# Fitting a helical minibinder to MeaB

The site on MeaB, the methylmalonyl-CoA mutase-associated GTPase, poses a problem of mixed chemistry. Arginines and carboxylates crowd together on its helices and loops, interrupted by a little nonpolar surface, so a binder must bury hydrocarbon without stranding nearby charges. Our binder has 91 residues and presents two helices to this site. All structures here are predicted, and each verdict on binding is calculated from them rather than measured.

Target sequence: MKDSPNDLYRKLLEGDRRAAARLITMVENADPQARQALEMLHRHSGGGHIVGMTGSPGSGKSTLTCRLARHYRDEDRTVGIICVDPSSPFTGGALLGDRVRMQELSGDPGVFIRSMGSRGALGGLSVATNDVINILDAFGKDVIIVETVGAGQVEIEVVKYAHTCIVVTMPGGGDEIQAIKAGILEIGDIFVVNKSDRDGAPRAVADLEMMLETKPGIDEEAWKPPVISTVALSGEGVGELADAIAAHRAFLVQSGLMEEKTVQRMKAELLEILKVRVSRAAENALDEDEVGAGLIGRMSAREIDPHSAADEIVEYLFGAPDSNPGGHQAAQVWKADNSQGRDNE

Starting binder: GKTVNEEFQEIYGEFEKELNKFEQDFDKRLEKKYKKFRKENKDLDPDDFFDEEQKWLKEMYKEYIKELEEFEKEQKKRLERLKELKEKLKS

In silico complex, binder last:
Amino acid sequence: MKDSPNDLYRKLLEGDRRAAARLITMVENADPQARQALEMLHRHSGGGHIVGMTGSPGSGKSTLTCRLARHYRDEDRTVGIICVDPSSPFTGGALLGDRVRMQELSGDPGVFIRSMGSRGALGGLSVATNDVINILDAFGKDVIIVETVGAGQVEIEVVKYAHTCIVVTMPGGGDEIQAIKAGILEIGDIFVVNKSDRDGAPRAVADLEMMLETKPGIDEEAWKPPVISTVALSGEGVGELADAIAAHRAFLVQSGLMEEKTVQRMKAELLEILKVRVSRAAENALDEDEVGAGLIGRMSAREIDPHSAADEIVEYLFGAPDSNPGGHQAAQVWKADNSQGRDNE
Amino acid sequence: GKTVNEEFQEIYGEFEKELNKFEQDFDKRLEKKYKKFRKENKDLDPDDFFDEEQKWLKEMYKEYIKELEEFEKEQKKRLERLKELKEKLKS
């Protein structure tokens, strides 16, 4: 007999690894039966430290993640690792080898490792990843590491609301530096130059430090992202990285920014859920013969533009009454804020 | 002649190139094996698939370690030289 969602929730809080794996699978598959367990998990914040690990492919992120996890285990702290590959339905080819290499950790009951792909993520990969983070937090993991394949826009959306975001690069020309210049400097709380026993490491560090200094946080009390040199293969620098992660957490707590990050993460999660639900409702309306076929026909005949068609769908879905003294504020704000892009499926 | 650091960097670069090639070749074979694994197990319910995937990953890790050990034997002189040069750089 399959466990009920309430049974899975209870077993999860008792430390049952299979219950955690089952819930994560249900979330990845968008199984509506996961919903009850997720609702109950909301009441049990575990206080885990969410650490995002991103950077260019080939920078050694997975080796570094493994070394960092072992470092935490040597301190008797528990670790959850989520490997995210938005380019693959389940596990990306790039992440599969890393999962195999992480099997050294799999025998340790204090470590839980799971991969997530784009399969079943109809509500968006970032929403599913947040649900899995919440599962691992309720499961009692002290540190939750979210590792991404690269540093593209989807990966940024996954790690952007982590408590601490680590950007990993390595000594080298061109593409690694260009990925940093492509805007990931804004999300990084800690920067790592891995493979620092290669020529060019001091220059890569200096370049990063110079780029970080040109963002004038004049406030002496602001967090200044450190640049940490590591050699993940040997473990050199991993202790310094762990120290920087702890220092950043302490900074967030002491400055009150931890609470602000929590609120921002909850708001972002809510907006992503709403986006999915509203998009679904709009798709269903477009599939109805009376609403959708007529509207699409008028668009095909060039009788209505896409912005006006969107206004009609919004009115159909929300039919908001006049909120006078103020008028149709909800519908009007929605129309004004959606000034760009086309409605495409 | 070459400085100690210049020799270290040259030998390390050669080793890293070979290691990257080894891991890329292994990962390509792994992708093919995983595609076959998924095809053969596509009808399992999610719990059974999870169990089978964990077993498969552990088997692949054993293969990786065996091949890595063979790779390291092929690199023995290079690795010993790198260790010697690293010690000289500390002084």
């Amino acid at each position: 007999m399959k466990d009920s969602p309430n049974d899975l929730y209870r077993k999860l809080l008792e430390g049952d690894r299979r219950a955690a794996a089952r819930l994560i699978t249900m979330v990845e598959n968008a199984d509506p039966q996961a919903r009850q367990a997720l609702e109950m998990l909301h009441r049990h914040s575990g206080g885990g430290h969410i650490v995002g690990m991103t950077g260019s492919p080939g920078s050694g992120k997975s080796t570094l993640t493994c070394r960092l996890a072992r470092h935490y285990r040597d301190e008797d702290r528990t670790v959850g690792i989520i490997c995210v590959d938005p380019s693959s339905p389940f596990t990306g080819g790039a992440l599969l080898g890393d999962r195999v290499r992480m099997q050294e950790l799999s025998g340790d009951p204090g470590v839980f490792i799971r991969s997530m792909g784009s399969r079943g993520a109809l509500g968006g990969l970032s929403v599913a990843t947040n649900d899995v983070i919440n599962i691992l937090d309720a499961f009692g993991k002290d540190v939750i590491i979210v590792e991404t394949v690269g540093a593209g826009q989807v990966e940024i959306e996954v790690v952007k609301y982590a408590h601490t975001c680590i950007v990993v690069t390595m000594p080298g020309g061109g593409d690694e530096i260009q990925a940093i210049k492509a805007g990931i400097l804004e999300i990084g709380d800690i920067f790592v130059v891995n493979k620092s026993d290669r020529d060019g490491a001091p220059r890569a560090v200096a370049d990063l430090e110079m780029m970080l200094e040109t963002k004038p946080g004049i406030d002496e009390e602001a967090w200044k992202p450190p640049v940490i040199s590591t050699v993940a293969l040997s473990g050199e620098g991993v202790g310094e990285l762990a120290d920087a992660i702890a220092a950043h957490r302490a900074f967030l707590v002491q400055s009150g920014l931890m609470e602000e990050k929590t609120v921002q993460r909850m708001k972002a999660e809510l907006l992503e859920i709403l986006k999915v639900r509203v998009s679904r409702a709009a798709e269903n309306a477009l599939d109805e013969d009376e609403v959708g076929a007529g509207l699409i026909g008028r668009m095909s005949a060039r009788e209505i533009d896409p912005h006006s068609a969107a206004d009609e769908i919004v009115e159909y879905l929300f039919g908001a009454p006049d909120s006078n003294p103020g008028g149709h504020q909800a519908a009007q704000v929605w129309k004004a804020d959606n000034s760009q892009g086309r409605d495409n499926e | 002649g070459k400085t100690v650091n210049e020799e270290f960097q040259e030998i390390y670069g050669e080793f890293e190139k070979e290691l990257n090639k080894f891991e890329q070749d292994f990962d390509k074979r792994l992708e093919k094996k995983y595609k076959k694994f998924r095809k053969e197990n596509k009808d399992l319910d999610p719990d059974d698939f999870f169990d089978e995937e964990q077993k498969w990953l552990k088997e692949m890790y054993k293969e990786y370690i065996k091949e890595l050990e063979e790779f390291e034997k092929e690199q023995k002189k290079r690795l010993e030289r790198l260790k010697e040069l690293k010690e000289k750089l500390k002084s």

Each mutant is compared with the parent sequence, meaning the best design so far. Replaced residues always belong to the binder, and the partners they touch to MeaB.

## D27→R and Y34→F

On the first helix, D27 forms a salt bridge with R101, and Y34 rests against L96. Computed binding goes down, and the mutant has no reliable placement on the target. An arginine facing R101 would turn attraction into repulsion, though the loss of the tyrosine hydroxyl may also matter.

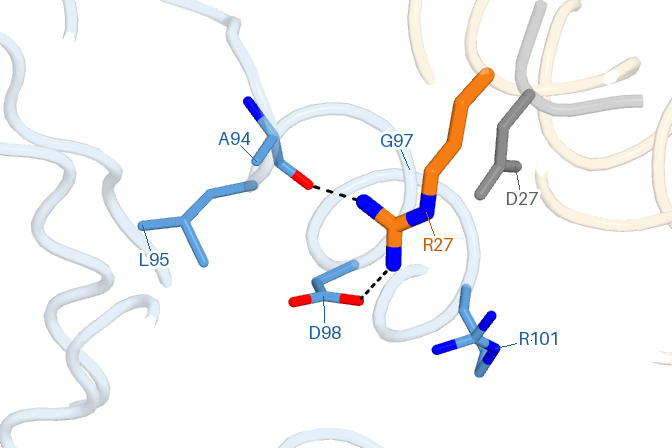
D27→R near MeaB's D98 and R101, with the old side chain gray, the new one orange and target residues blue. Dashes in these pictures mark polar contacts in a single prediction; only those that persist from model to model count as bonds in the text.

## L57→H and K86→E

Both lie on the second helix, where L57 leans on Q103 and K86 grazes E236. This mutant is predicted to bind worse, and its position is uncertain. Histidine may be too polar for the leucine's place, or the new glutamate may repel E236.

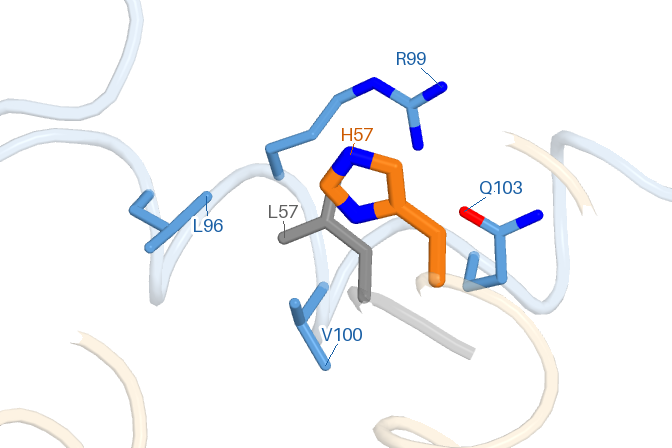
L57→H with MeaB's R99, V100 and Q103.

## N5→R and E16→D

N5 only brushes D199, while E16 pairs with K195 and R198. The replacements are predicted to be tolerated, with no real gain. The shorter D16 keeps its salt bridges and R5 adds one to D199. Perhaps other changes offset this: the binder's E31 loses its hydrogen bond to the target's G93, and the binder's D47 approaches the target's like-charged D3. The parent sequence stays.

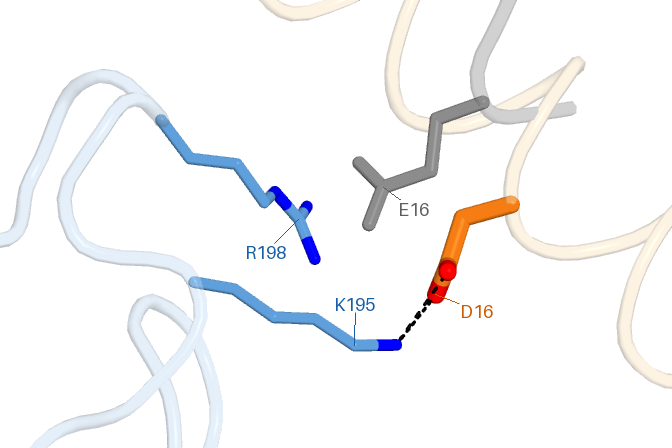
E16→D beside MeaB's K195 and R198.

## D27→A and L30→Y

D27 is the partner of R101, and L30, a helical turn away, sits against L96 and V100. The mutant comes out far behind in the prediction, with no dependable binding mode. Alanine cannot make the salt bridge, and tyrosine may be too bulky and polar for this aliphatic patch.

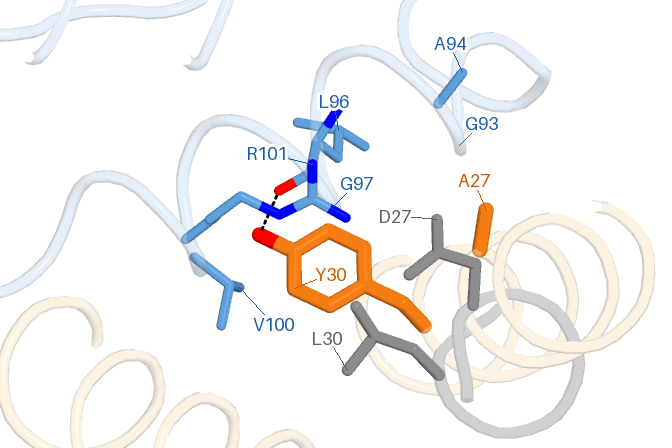
D27→A and L30→Y among MeaB's L96, V100 and R101.

## F26→Y and Y61→L

F26 makes only glancing contact with V100, whereas Y61 spreads across V100, R101, Q103 and E104. Computed binding falls sharply, and the model cannot settle on a complex. Leucine probably covers less of that surface than the ring does, although the added hydroxyl at 26 could contribute.

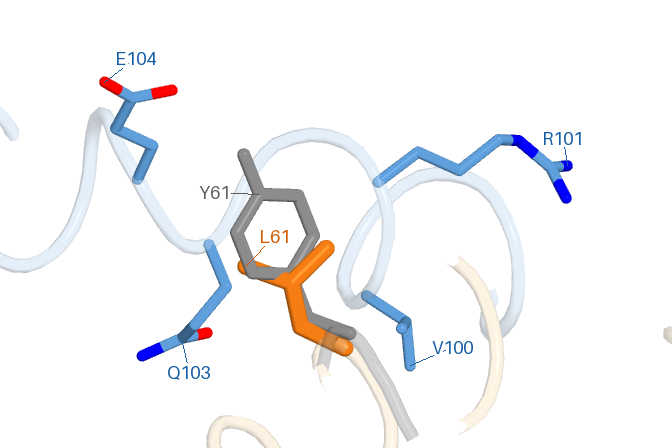
Y61→L against MeaB's V100, R101, Q103 and E104.

## Q9→I and L30→F

Q9 lies along R198 and D199 and hydrogen-bonds to the backbone of D197 and D199, while L30 covers L96 and V100. The pair is predicted to be severely damaging, leaving the docking unresolved. Isoleucine cannot supply those hydrogen bonds. This is also the second large drop involving a ring at 30, which suggests limited room there without proving it.

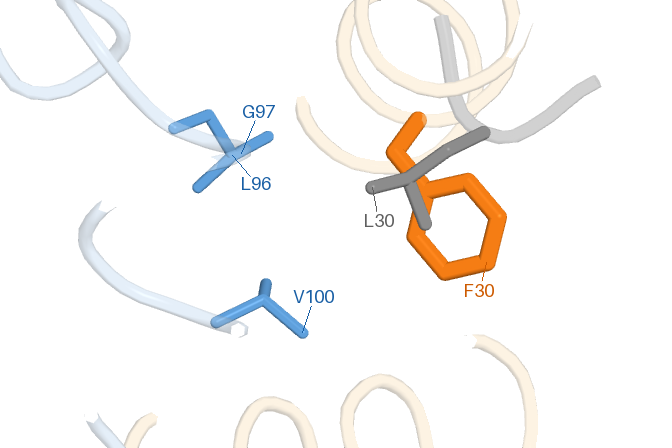
L30→F beside MeaB's L96, G97 and V100.

## E31→D and E53→R

E31 touches G93 and hydrogen-bonds to its backbone, and E53 forms a salt bridge with R99. The mutant is predicted to bind much worse, with no trustworthy orientation. Charge reversal opposite R99 is the likelier cause, since the G93 bond disappears in an earlier mutant at no net cost.

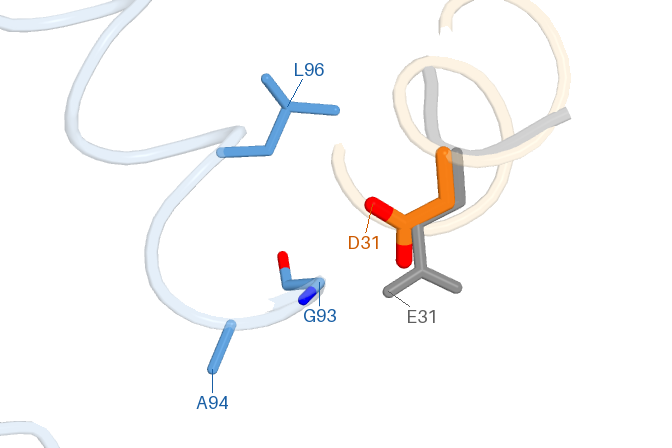
E31→D near MeaB's G93, A94 and L96.

## G13→N and D25→S

Neither original residue has a lasting contact with the target. Computed binding is essentially unchanged. N13 gains a hydrogen bond to R198, S25 stays clear of MeaB, and the binder's E31 lets go of G93. The gain and loss may cancel, and neither replacement is kept.

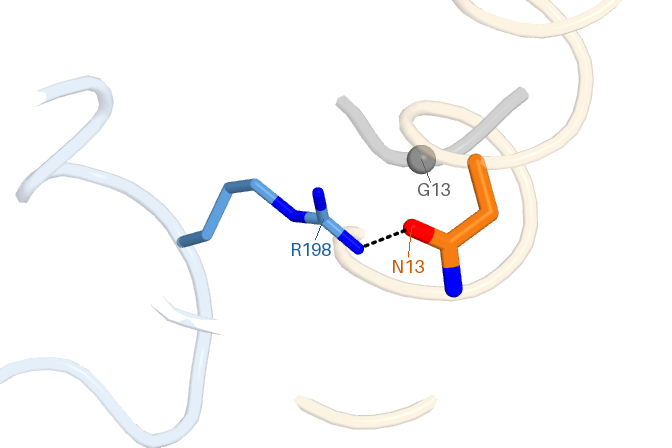
G13→N next to MeaB's R198.

## Y34→T and M60→I

Y34 lies against L96, and M60 against V100. In the prediction this mutant trails by a wide margin and finds no convincing fit. Both new side chains are shorter and β-branched, so they may fall short of the nonpolar patch and also sit less comfortably in a helix.

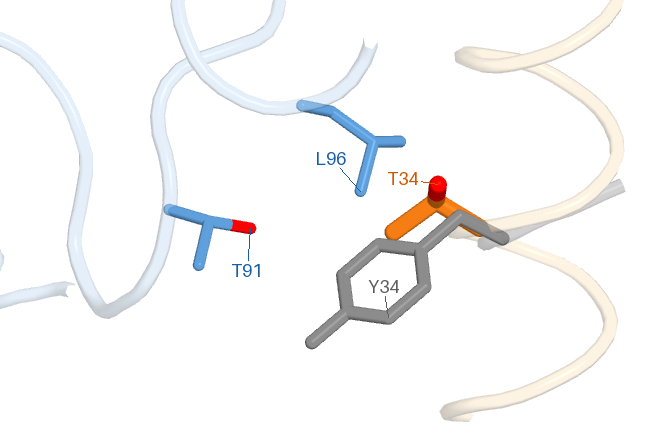
Y34→T with MeaB's T91 and L96.

## P46→R and Y64→W

P46, early in the second helix, has no persistent partner, while Y64 lies against R101. The combination is predicted to be advantageous, and this mutant becomes the parent sequence. R46 reaches T25 and forms a salt bridge with E28, despite coming near the positive R114. W64 stays on R101, and the binder's L57 now touches R99. The new ion pair may help, as may a broader ring against arginine, but their effects cannot be separated.

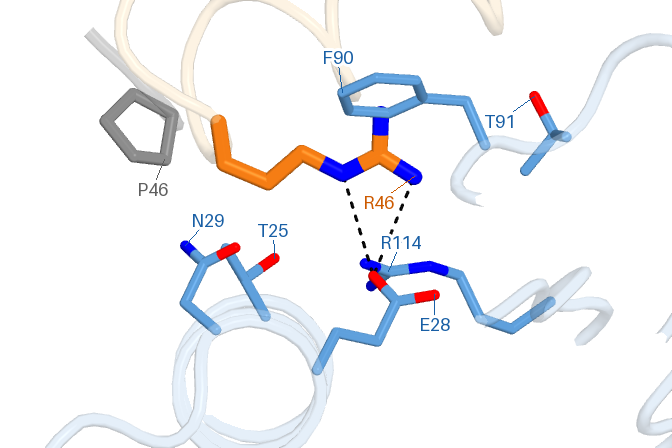
P46→R among MeaB's T25, E28, N29 and R114.

## Q9→Y and Y12→N

In the current parent sequence, Q9 touches D199 and hydrogen-bonds to its backbone. Y12 lies against D197 and R198, with a hydrogen bond to D197. Computed binding goes up, and both replacements are carried forward. Y9 now spans D197, R198 and D199, while N12 hydrogen-bonds to D197, including its backbone. The positions seem to trade jobs, with the ring covering the loop from 9 and the amide bonding to it from 12.

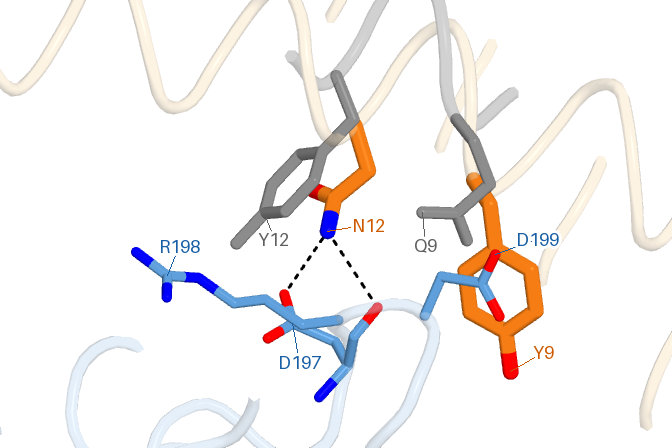
Q9→Y and Y12→N along MeaB's D197, R198 and D199.

## Y34→S and Y61→K

Y34 now touches G92 as well as L96, and Y61 still spans V100, R101, Q103 and E104. Predicted binding is much worse, and no well-defined complex emerges. Serine offers little surface to bury, and lysine would bring positive charge near R101. As with the earlier replacements at these positions, something tyrosine provides may be missing.

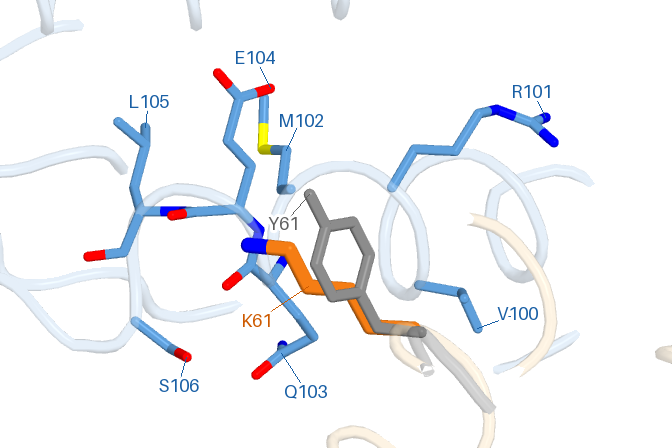
Y61→K facing MeaB's V100, R101, Q103 and E104.

## F26→M and W56→Q

F26 just reaches R101, and W56 rests on L96. The prediction puts this mutant far behind and leaves its placement in doubt. Glutamine is probably a poor substitute for an indole against leucine. However, both mutants altering F26 fare badly, so that ring may matter too, perhaps in supporting the binder's fold.

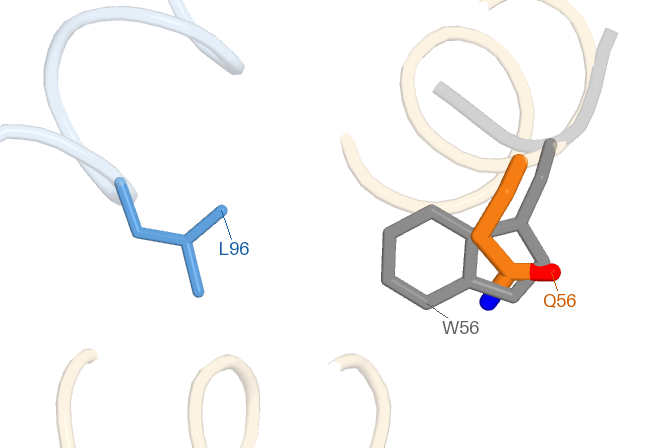
W56→Q beside MeaB's L96.

## Y9→Q and M60→E

Y9 covers the loop from D197 to D199, and M60 meets V100. Computed binding goes down. Q9 recovers its bond to the D199 backbone and the binder's N5 gains one to D199, but coverage of the loop shrinks and N12 loses its bond to the D197 backbone. E60 still touches V100, where a carboxylate is probably costly to desolvate. Either replacement could explain the decline.

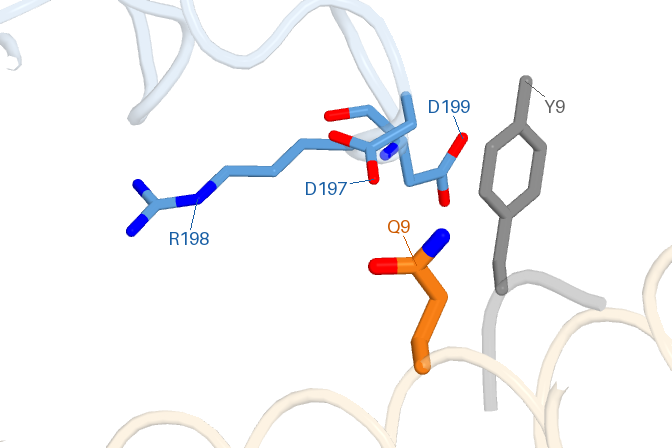
Y9→Q at MeaB's D197, R198 and D199.

## L19→F and F50→Y

L19 skims L233, and F50 sits against A21 and R114. The mutant comes out ahead in the prediction, and both replacements are kept. F19 has no regular target contact, and Y50 keeps the same partners. Elsewhere, the binder's E23 gains a salt bridge to R101, while its F8 and Y9 lose contact with D197. A small shift in seating is possible, but the contacts do not clearly explain the gain.

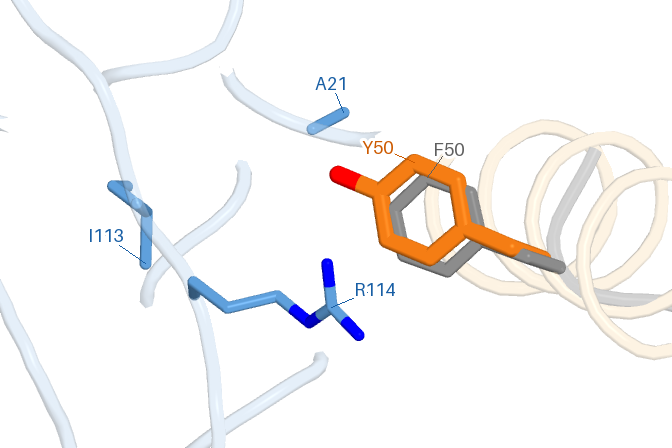
F50→Y with MeaB's A21, I113 and R114.

## The resulting design

The best design overall carries Q9→Y, Y12→N, L19→F, P46→R, F50→Y and Y64→W. It is predicted to bind far better than the starting binder, and its interface is modelled with confidence.

Final binder: GKTVNEEFYEINGEFEKEFNKFEQDFDKRLEKKYKKFRKENKDLDRDDFYDEEQKWLKEMYKEWIKELEEFEKEQKKRLERLKELKEKLKS

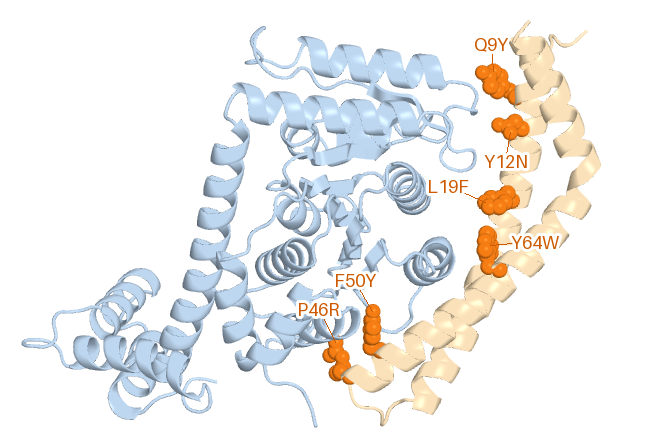
The final complex, with MeaB pale blue, the binder pale orange and side chains that differ from the start as orange spheres.

## What MeaB asks of a binder

Because replacements come in pairs, preferences at single positions remain inferences. At the centre, the predictions favor covering the target's L96 and V100 with the binder's L30, Y34, W56, L57 and M60, with broad rings at 61 and 64 against R101 and its surroundings. Around this, they favor carboxylates facing target arginines: E16 for R198, E23 and D27 for R101, D47 for R22, and E53 for R99. Aspartate also appears acceptable at 16.

Toward the edges, the favored arrangement has tyrosine at 9 and asparagine at 12 on the target's D197–D199 loop, arginine at 46 opposite E28, and tyrosine at 50 against A21 and R114.

The predictions argue against positive charge at 27 or 53, rings at 30, and smaller or more polar substitutes in the nonpolar centre. F26, Y34 and Y61 are best left alone. An extra peripheral salt bridge or hydrogen bond does not by itself guarantee better computed binding.